The target is a BTB domain-containing protein from Panagrolaimus, or possibly one domain of it.

Target sequence: MGSGMKEAVENRIYIDDFTFEAVKLVIEYLYERNIRNKINEENAYELLHFADKYDVRGLKHVLQDVLMQKITVPNVCMFANMSITSNAHELRECCICFLLKCVGKSVIADVQALDDEISCEVGRRSLL

Starting binder sequence: QSMEELLEEAEEELREIEHEFHHHHHHHHRLLRRAERLLRILEKIQKDGGGIRKPFIIVFNELIGELAKILAELAKIRHPQ

A model of the two together, with the target as the first chain:
């Protein structure tokens, strides 16, 4: 490893943001294998990010479909924030609807970390 | 030695994937098999009990990133024929 290669490699590494595990699931998706059972809270962010960054609409739809079925009181703020970061509009709507049903009924642990866009929309809809 | 040889093998496989992607008219199943083979080499590196030495971590992450870009392009070419 020469000094020139070392410097070039170091600069490239700061652009790369995907793990081996995320790439593995993308390959399985491309083989048309069922990946729905392998999508979870631990890998959801990276996979949504991948699908959004590279505009892989089929994968983005599958990810949202799975995540919408997994919304819970403990995770809804995390999922809602993901939906903003990765432009996941279907998941965003589901999270907003879920949060509206929680008003006055459930304590949302991470509500202070909730993205302002989601908070404002929940507030607006609660007045209708 | 073994880590170095695995990384060199992975780099060579990536070059073959890039060549095939750009020059062989969308042979998607063959390209996916090569991508899976590259991923298996990277998996051996990741599971090495001695850990990945610092200079090799940089190369390892670069290979993952380049593979991800190629897979994304392949996914966008997902046309019926």
């Amino acid at each position: 490893m020469g000094s020139g290669m070392k410097e070039a490699v170091e600069n490239r590494i700061y652009i790369d943001d995907f793990t081996f595990e995320a790439v593995k699931l993308v390959i399985e998706y491309l083989y048309e294998r069922n990946i729905r059972n392998k999508i979870n809270e631990e890998n959801a962010y990276e996979l949504l990010h991948f699908a959004d960054k590279y505009d892989v609409r089929g994968l983005k739809h599958v990810l949202q479909d799975v995540l919408m079925q997994k919304i819970t009181v403990p995770n809804v703020c995390m999922f809602a924030n993901m939906s903003i970061t990765s432009n996941a509009h279907e998941l965003r709507e589901c999270c907003i609807c879920f949060l509206l049903k929680c008003v006055g009924k459930s304590v949302i642990a991470d509500v202070q970390a909730l993205d302002d866009e989601i908070s404002c929309e929940v507030g607006r809809r609660s007045l209708l | 030695q073994s880590m170095e040889e695995l990384l060199e093998e992975a780099e060579e496989e990536l070059r073959e994937i890039e060549h095939e992607f750009h020059h062989h008219h969308h042979h998607h199943h063959r390209l996916l098999r090569r991508a899976e083979r590259l991923l298996r080499i990277l998996e051996k590196i990741q599971k090495d009990g001695g850990g990945i030495r610092k200079p090799f971590i940089i190369v390892f992450n670069e290979l993952i990133g380049e593979l991800a870009k190629i897979l994304a392009e392949l996914a966008k070419i997902r046309h019926p024929q």

All structures and outcomes described here come from computational prediction rather than measurement, and real binding may differ.

## Variant 1: L39R/K69Y

With L39R/K69Y, predicted affinity falls sharply. In the starting design, L39 on the binder's second helix lies against target F20, K24 and I27, while K69 on the third rests on target Y54. The variant cannot be placed reliably. Arginine plausibly suits a largely nonpolar site beside a lysine poorly, but either mutation could be responsible.

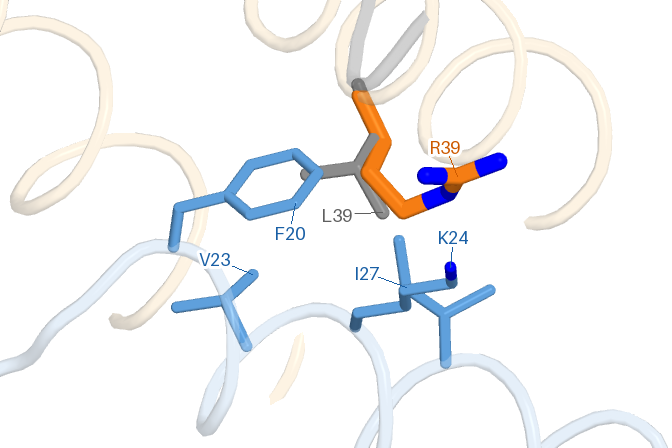
L39R near target F20, K24 and I27, with the variant overlaid on the earlier pose (old side chain gray, new orange, target blue). In every panel, a dashed line is a polar contact in that particular model; the text follows the consensus of the predictions, so the two can differ.

## Variant 2: L71K/K76R

Computed binding goes down steeply with L71K/K76R. Binder L71 sits against target V26, I27 and L30, whereas K76 only grazes target Y54 and D55. No dependable complex emerges. Placing a charge in the hydrophobic patch is the likelier cause, although it is not tested alone.

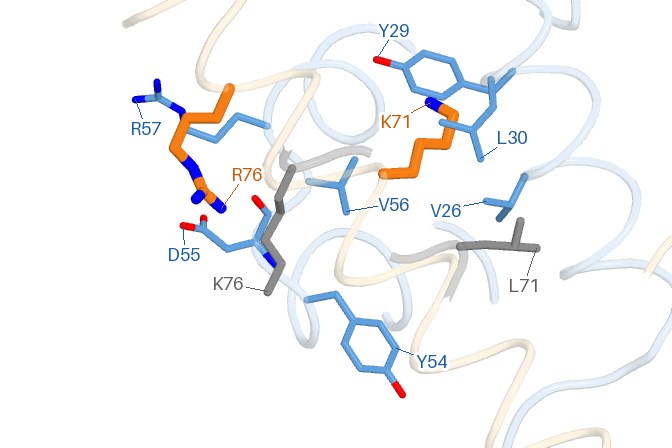
L71K/K76R overlaid on the earlier pose, near target V26, L30, Y54 and D55.

## Variant 3: N61Q

N61Q leaves predicted affinity essentially unchanged. Binder N61, on the third helix, has no persistent partner, and the longer glutamine just reaches target D17. Binder A75 also gains contact with target L30, but the starting design remains the best so far.

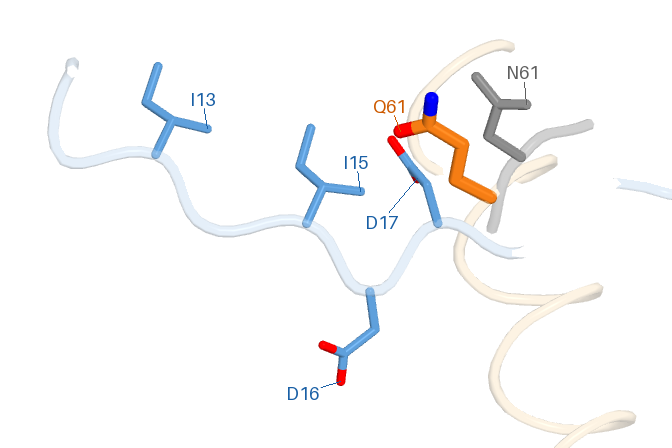
N61Q beside target I13, I15, D16 and D17.

## Variant 4: N61L

N61L brings a large fall in predicted affinity, and the binder's placement becomes uncertain. Asparagine has no steady target contact to lose, so the contacts do not explain this. Leucine may be a poor neighbour for the target's acidic D16 and D17.

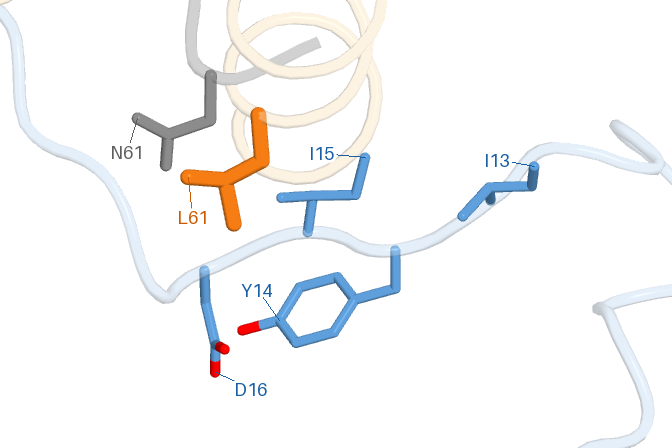
N61L beside target I13, Y14, I15 and D16.

## Variant 5: A35I/E36I

For A35I/E36I, computed binding goes far down. On the second helix, A35 lightly touches target I27, and E36 lies against target Y31, hydrogen-bonds to it and forms a salt bridge with target R33. The variant has no reliable pose. Isoleucine cannot make those polar bonds, and branched side chains may crowd this stretch.

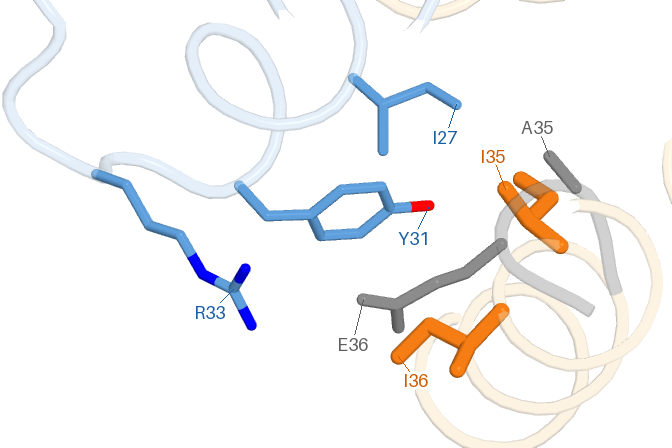
A35I/E36I near target I27, Y31 and R33.

## Variant 6: R33Q/N61V

Predicted affinity falls with R33Q/N61V. Glutamine preserves the backbone hydrogen bond from binder position 33 to target Y31, and V61 meets target I13. Binder E36 and K76 gain contact with target I27 and D55, respectively, but binder I64 loses target F20. That loss may outweigh the gains.

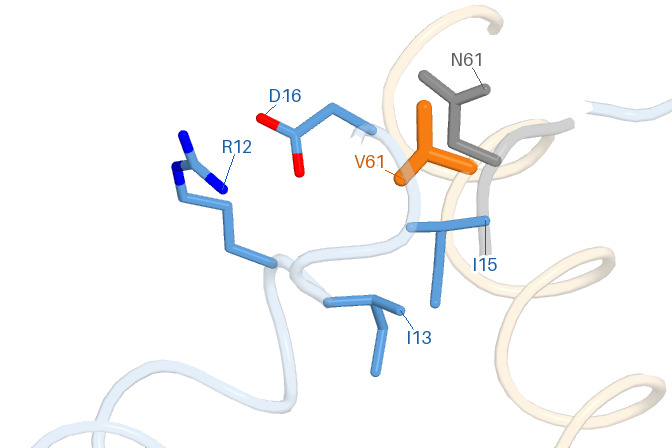
N61V near target R12, I13, I15 and D16.

## Variant 7: R33G/L42H

R33G/L42H sends computed binding down. The backbone hydrogen bond to target Y31 gives way to a faint contact, while histidine, like leucine, only brushes target F20. Binder E36 and L74 pick up target I27 and L30, respectively, but both Q46 and I64 lose their hold on F20. Poorer coverage of this ring may contribute, as may glycine's tendency to loosen a helix.

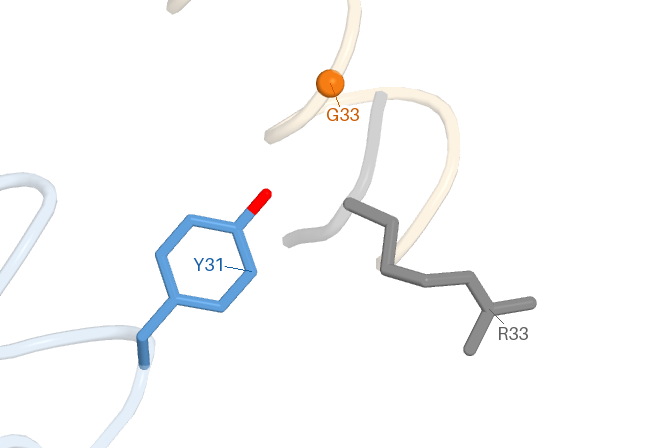
R33G beside target Y31.

## Variant 8: E36D

With E36D, predicted affinity rises, making this the best design so far. Aspartate gives up the hydrogen bond to target Y31 and the salt bridge with target R33, and lies against target I27 as well as Y31. The polar bonds therefore appear dispensable, and a shorter side chain may fit more closely.

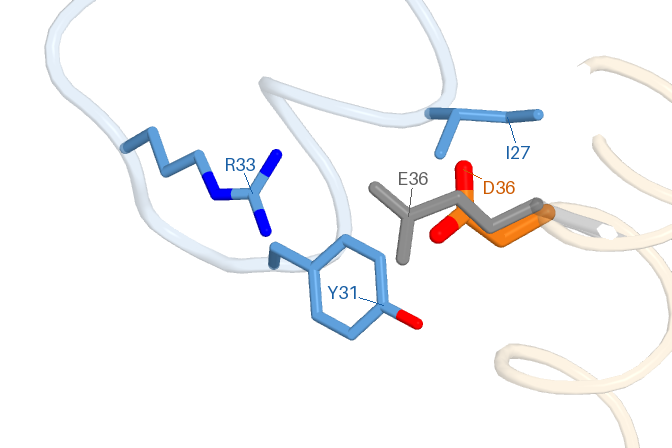
E36D with target I27, Y31 and R33.

## Variant 9: N61Q/R78K

Adding N61Q/R78K raises predicted affinity again, and both mutations are carried forward with E36D. Q61 makes light contact with target D17 and F18. In the binder's terminal loop, R78 had formed a salt bridge with target E32, whereas K78 only skims E32 and L30. These contacts do not readily explain the gain. N61Q was neutral before E36D, so the benefit could come from R78K or from the combination.

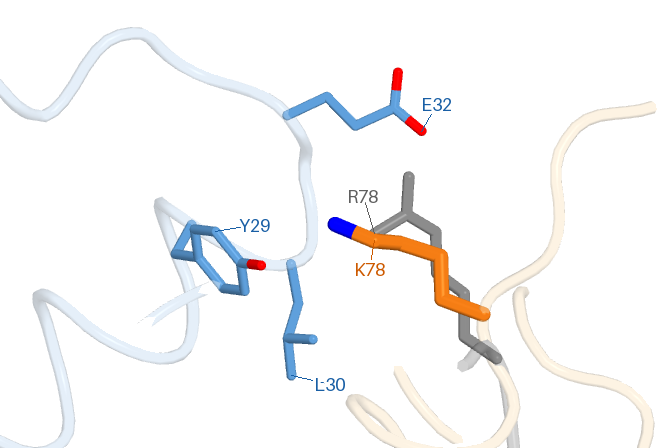
R78K near target Y29, L30 and E32.

## Variant 10: K69W/K76A

Computed binding goes down markedly with K69W/K76A. Tryptophan leaves target Y54 for target M5, and alanine removes the hydrogen bond that binder K76 makes to the Y54 backbone in the best design so far. Losing both holds on this tyrosine may explain the result.

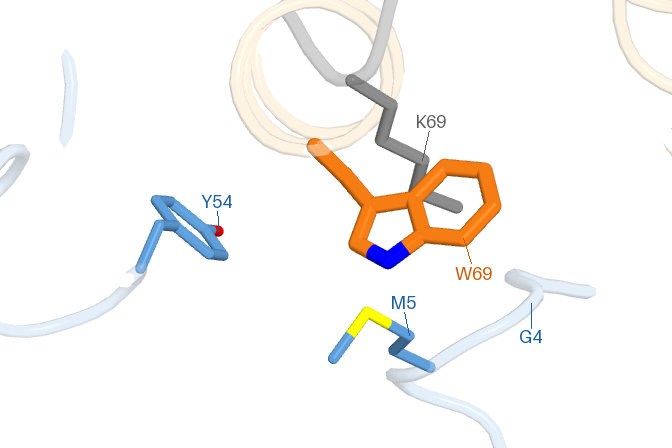
K69W with target G4, M5 and Y54.

## Variant 11: I64T

I64T lowers predicted affinity. Binder I64, on the third helix, lies against target F18 and F20, but threonine contacts target V23 instead. This single mutation suggests that the aromatic pair needs a larger, more hydrophobic partner than threonine.

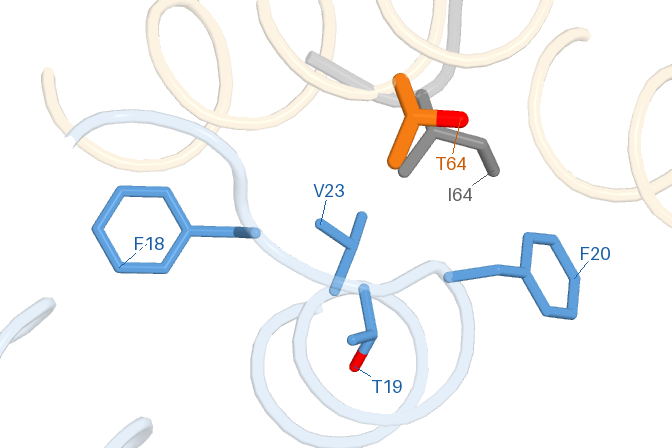
I64T among target F18, T19, F20 and V23.

## Variant 12: I64K/K78W

A large drop in computed binding follows I64K/K78W. Lysine retains target F20 but loses F18, while W78 remains only loosely in touch with target L30 and E32. The binder shifts, bringing its L39, F60 and P80 against target V23, F20 and E32, respectively. These additions seemingly do not compensate, and a charge beside the aromatic rings is a plausible liability.

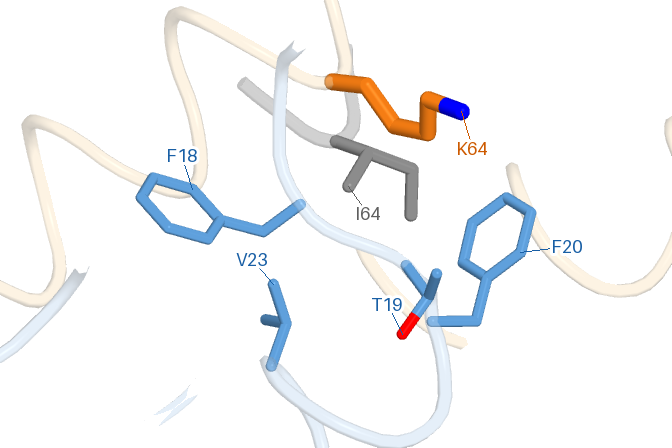
I64K among target F18, T19, F20 and V23.

## Variant 13: R33F

Predicted affinity holds steady with R33F, which is not retained. In the best design so far, binder R33 only grazes target Y31, and phenylalanine does the same. This side chain appears peripheral to the interface.

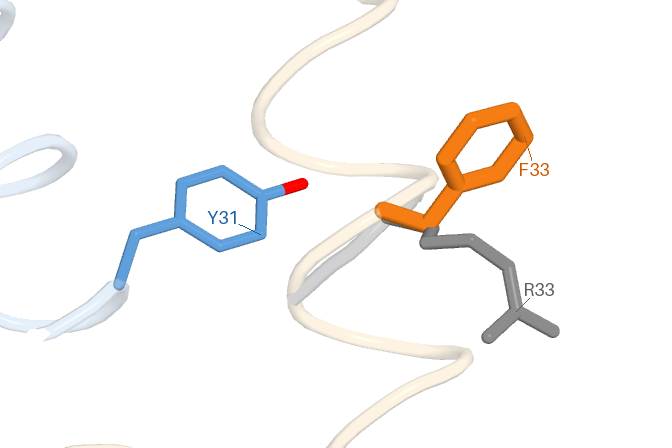
R33F beside target Y31.

## Variant 14: D36F/K78Q

With D36F/K78Q, predicted affinity falls a long way. Where aspartate rests on target Y31, phenylalanine spreads across target I27, E28, Y31 and R33, and Q78 adds a hydrogen bond to the backbone of target L30. Broader contact evidently need not help. The ring may be too bulky here, though its effect cannot be separated from that of K78Q.

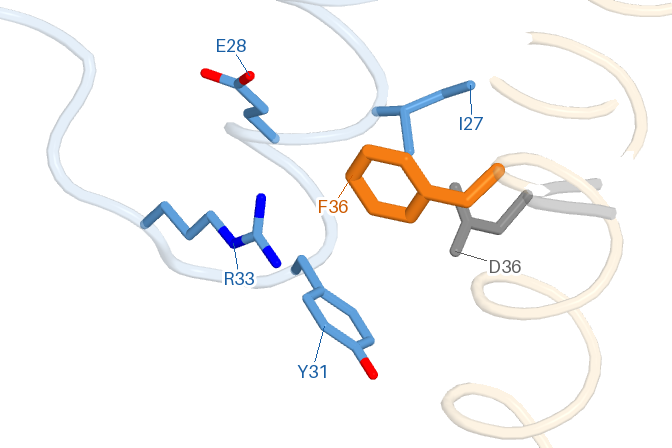
D36F against target I27, E28, Y31 and R33.

## Variant 15: E43Q/I64M

E43Q/I64M takes computed binding sharply down. Both positions still contact target F20, but methionine loses target F18 and the binder moves. Binder D36 trades target Y31 for a salt bridge with target K24, binder R33 regains its backbone hydrogen bond to Y31, and binder L39 reaches target V23. Every replacement of I64 loses F18, suggesting that isoleucine's shape matters as well as its hydrophobicity, although E43Q may also contribute.

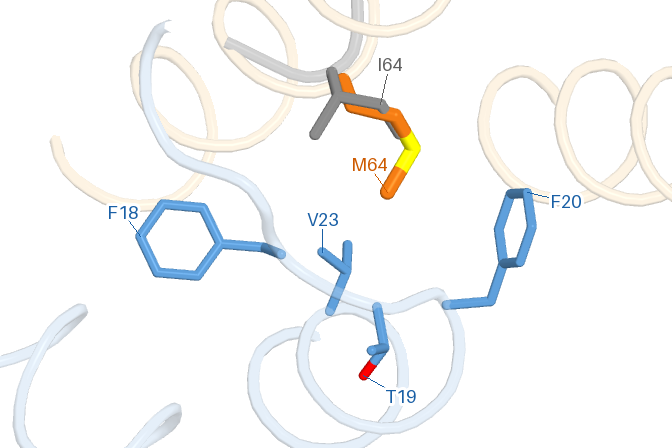
I64M near target F18, F20 and V23, with the old binder overlaid on the new pose.

## Variant 16: G65N/A72G

Predicted affinity rises with G65N/A72G, giving a new best design so far. On the third helix, G65 had only brushed target Y54, whereas N65 lies against target D17 and hydrogen-bonds to it and to the backbone of target F18. G72 loosens alanine's contact with Y54, binder K76 loses its bond to the Y54 backbone, and binder A68 gains F18. Asparagine's polar attachment to the loop is a plausible benefit, but glycine may also let the helix settle differently.

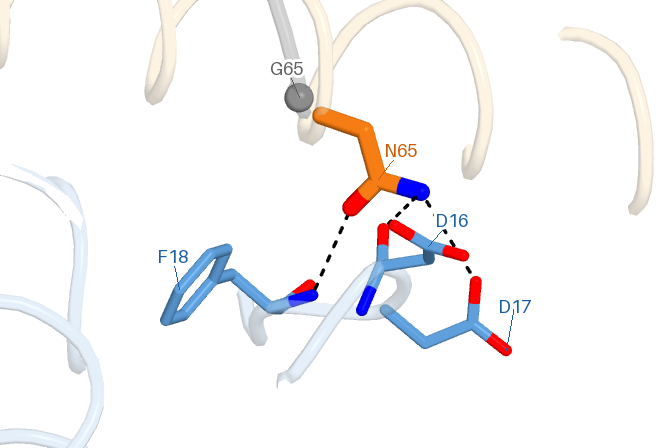
G65N with target D16, D17 and F18.

## Variant 17: H26K/K69A

H26K/K69A makes no appreciable difference to computed binding and is not carried forward. Binder position 26, in a loop, has no lasting target contact with either residue. A69 still rests on target Y54, suggesting that this contact needs neither lysine's length nor its charge.

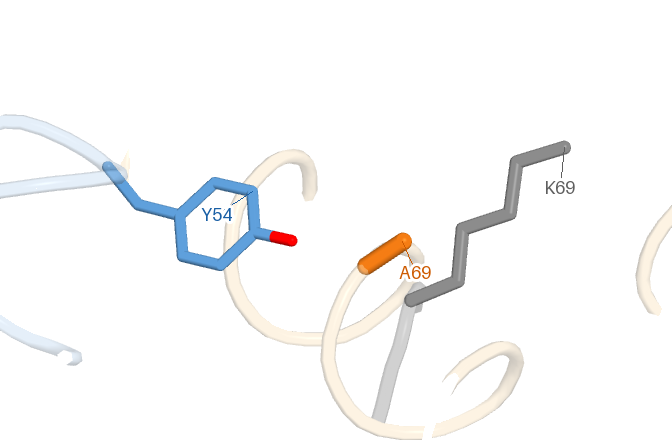
K69A beside target Y54.

## Variant 18: Q46H/H79R

Computed binding stays level with Q46H/H79R, so neither mutation is kept. H46, on the second helix, preserves contact with target F20 and adds a hydrogen bond to target E21, while R79 in the terminal loop just reaches target L30. Binder E43 gains a salt bridge with target K24, but binder R40 approaches the like charges of target K24 and R33. Attraction and repulsion may cancel.

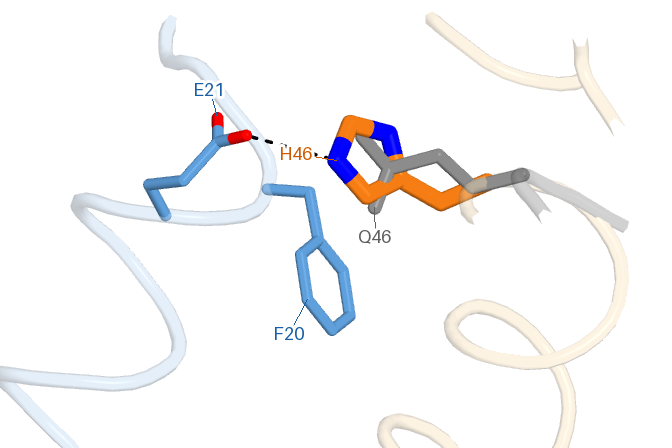
Q46H with target F20 and E21.

## The final design

The best design overall is variant 16, carrying E36D/N61Q/G65N/A72G/R78K. Its predicted affinity is far above that of the starting design, and its interface is modelled with confidence.

Final binder sequence: QSMEELLEEAEEELREIEHEFHHHHHHHHRLLRRADRLLRILEKIQKDGGGIRKPFIIVFQELINELAKILGELAKIKHPQ

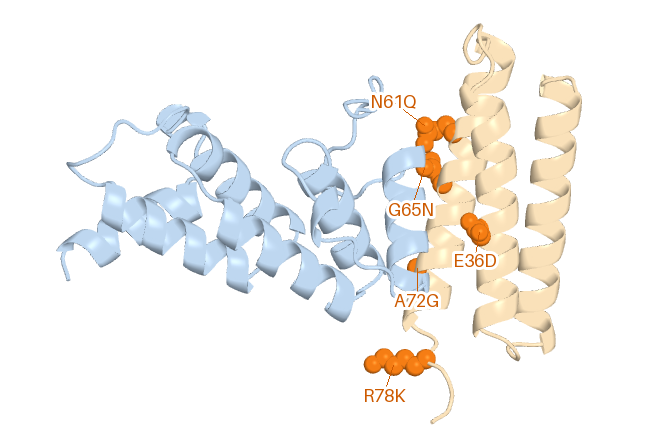
The final complex, with the target pale blue, the binder pale orange and side chains that differ from the start as orange spheres.

## What the target wants from a binder

The predictions favor two helices covering a largely hydrophobic surface. On the second helix, L32 meets target L30 and Y31, L39 meets target F20, K24 and I27, and L42, E43 and Q46 help cover F20. On the third, I64 spans target F18 and F20, L67 meets V23, and L71 meets V26, I27 and L30. The small A68 and A75 fit against target F18/F50 and V56, respectively. Several of these positions are never varied, so their roles rest on the modelled structure alone. Isoleucine is the favored residue at 64, and every variant placing a positive charge at 39, 64 or 71 fares much worse, always alongside a second mutation.

Around this core, the predictions favor a short aspartate at binder position 36 and polar amides at 61 and 65, facing the target's D17–F18 loop. Q61 arrives together with K78, and N65 with G72, so the credit is shared. Binder position 33 tolerates phenylalanine, and 69 tolerates alanine. Leucine at 61 is best avoided, as, less certainly, are bulky hydrophobic residues at 36 and aromatic ones at 69. Extra hydrogen bonds and salt bridges do not reliably raise predicted affinity, and preserving the fit around target F18 and F20 appears to matter more.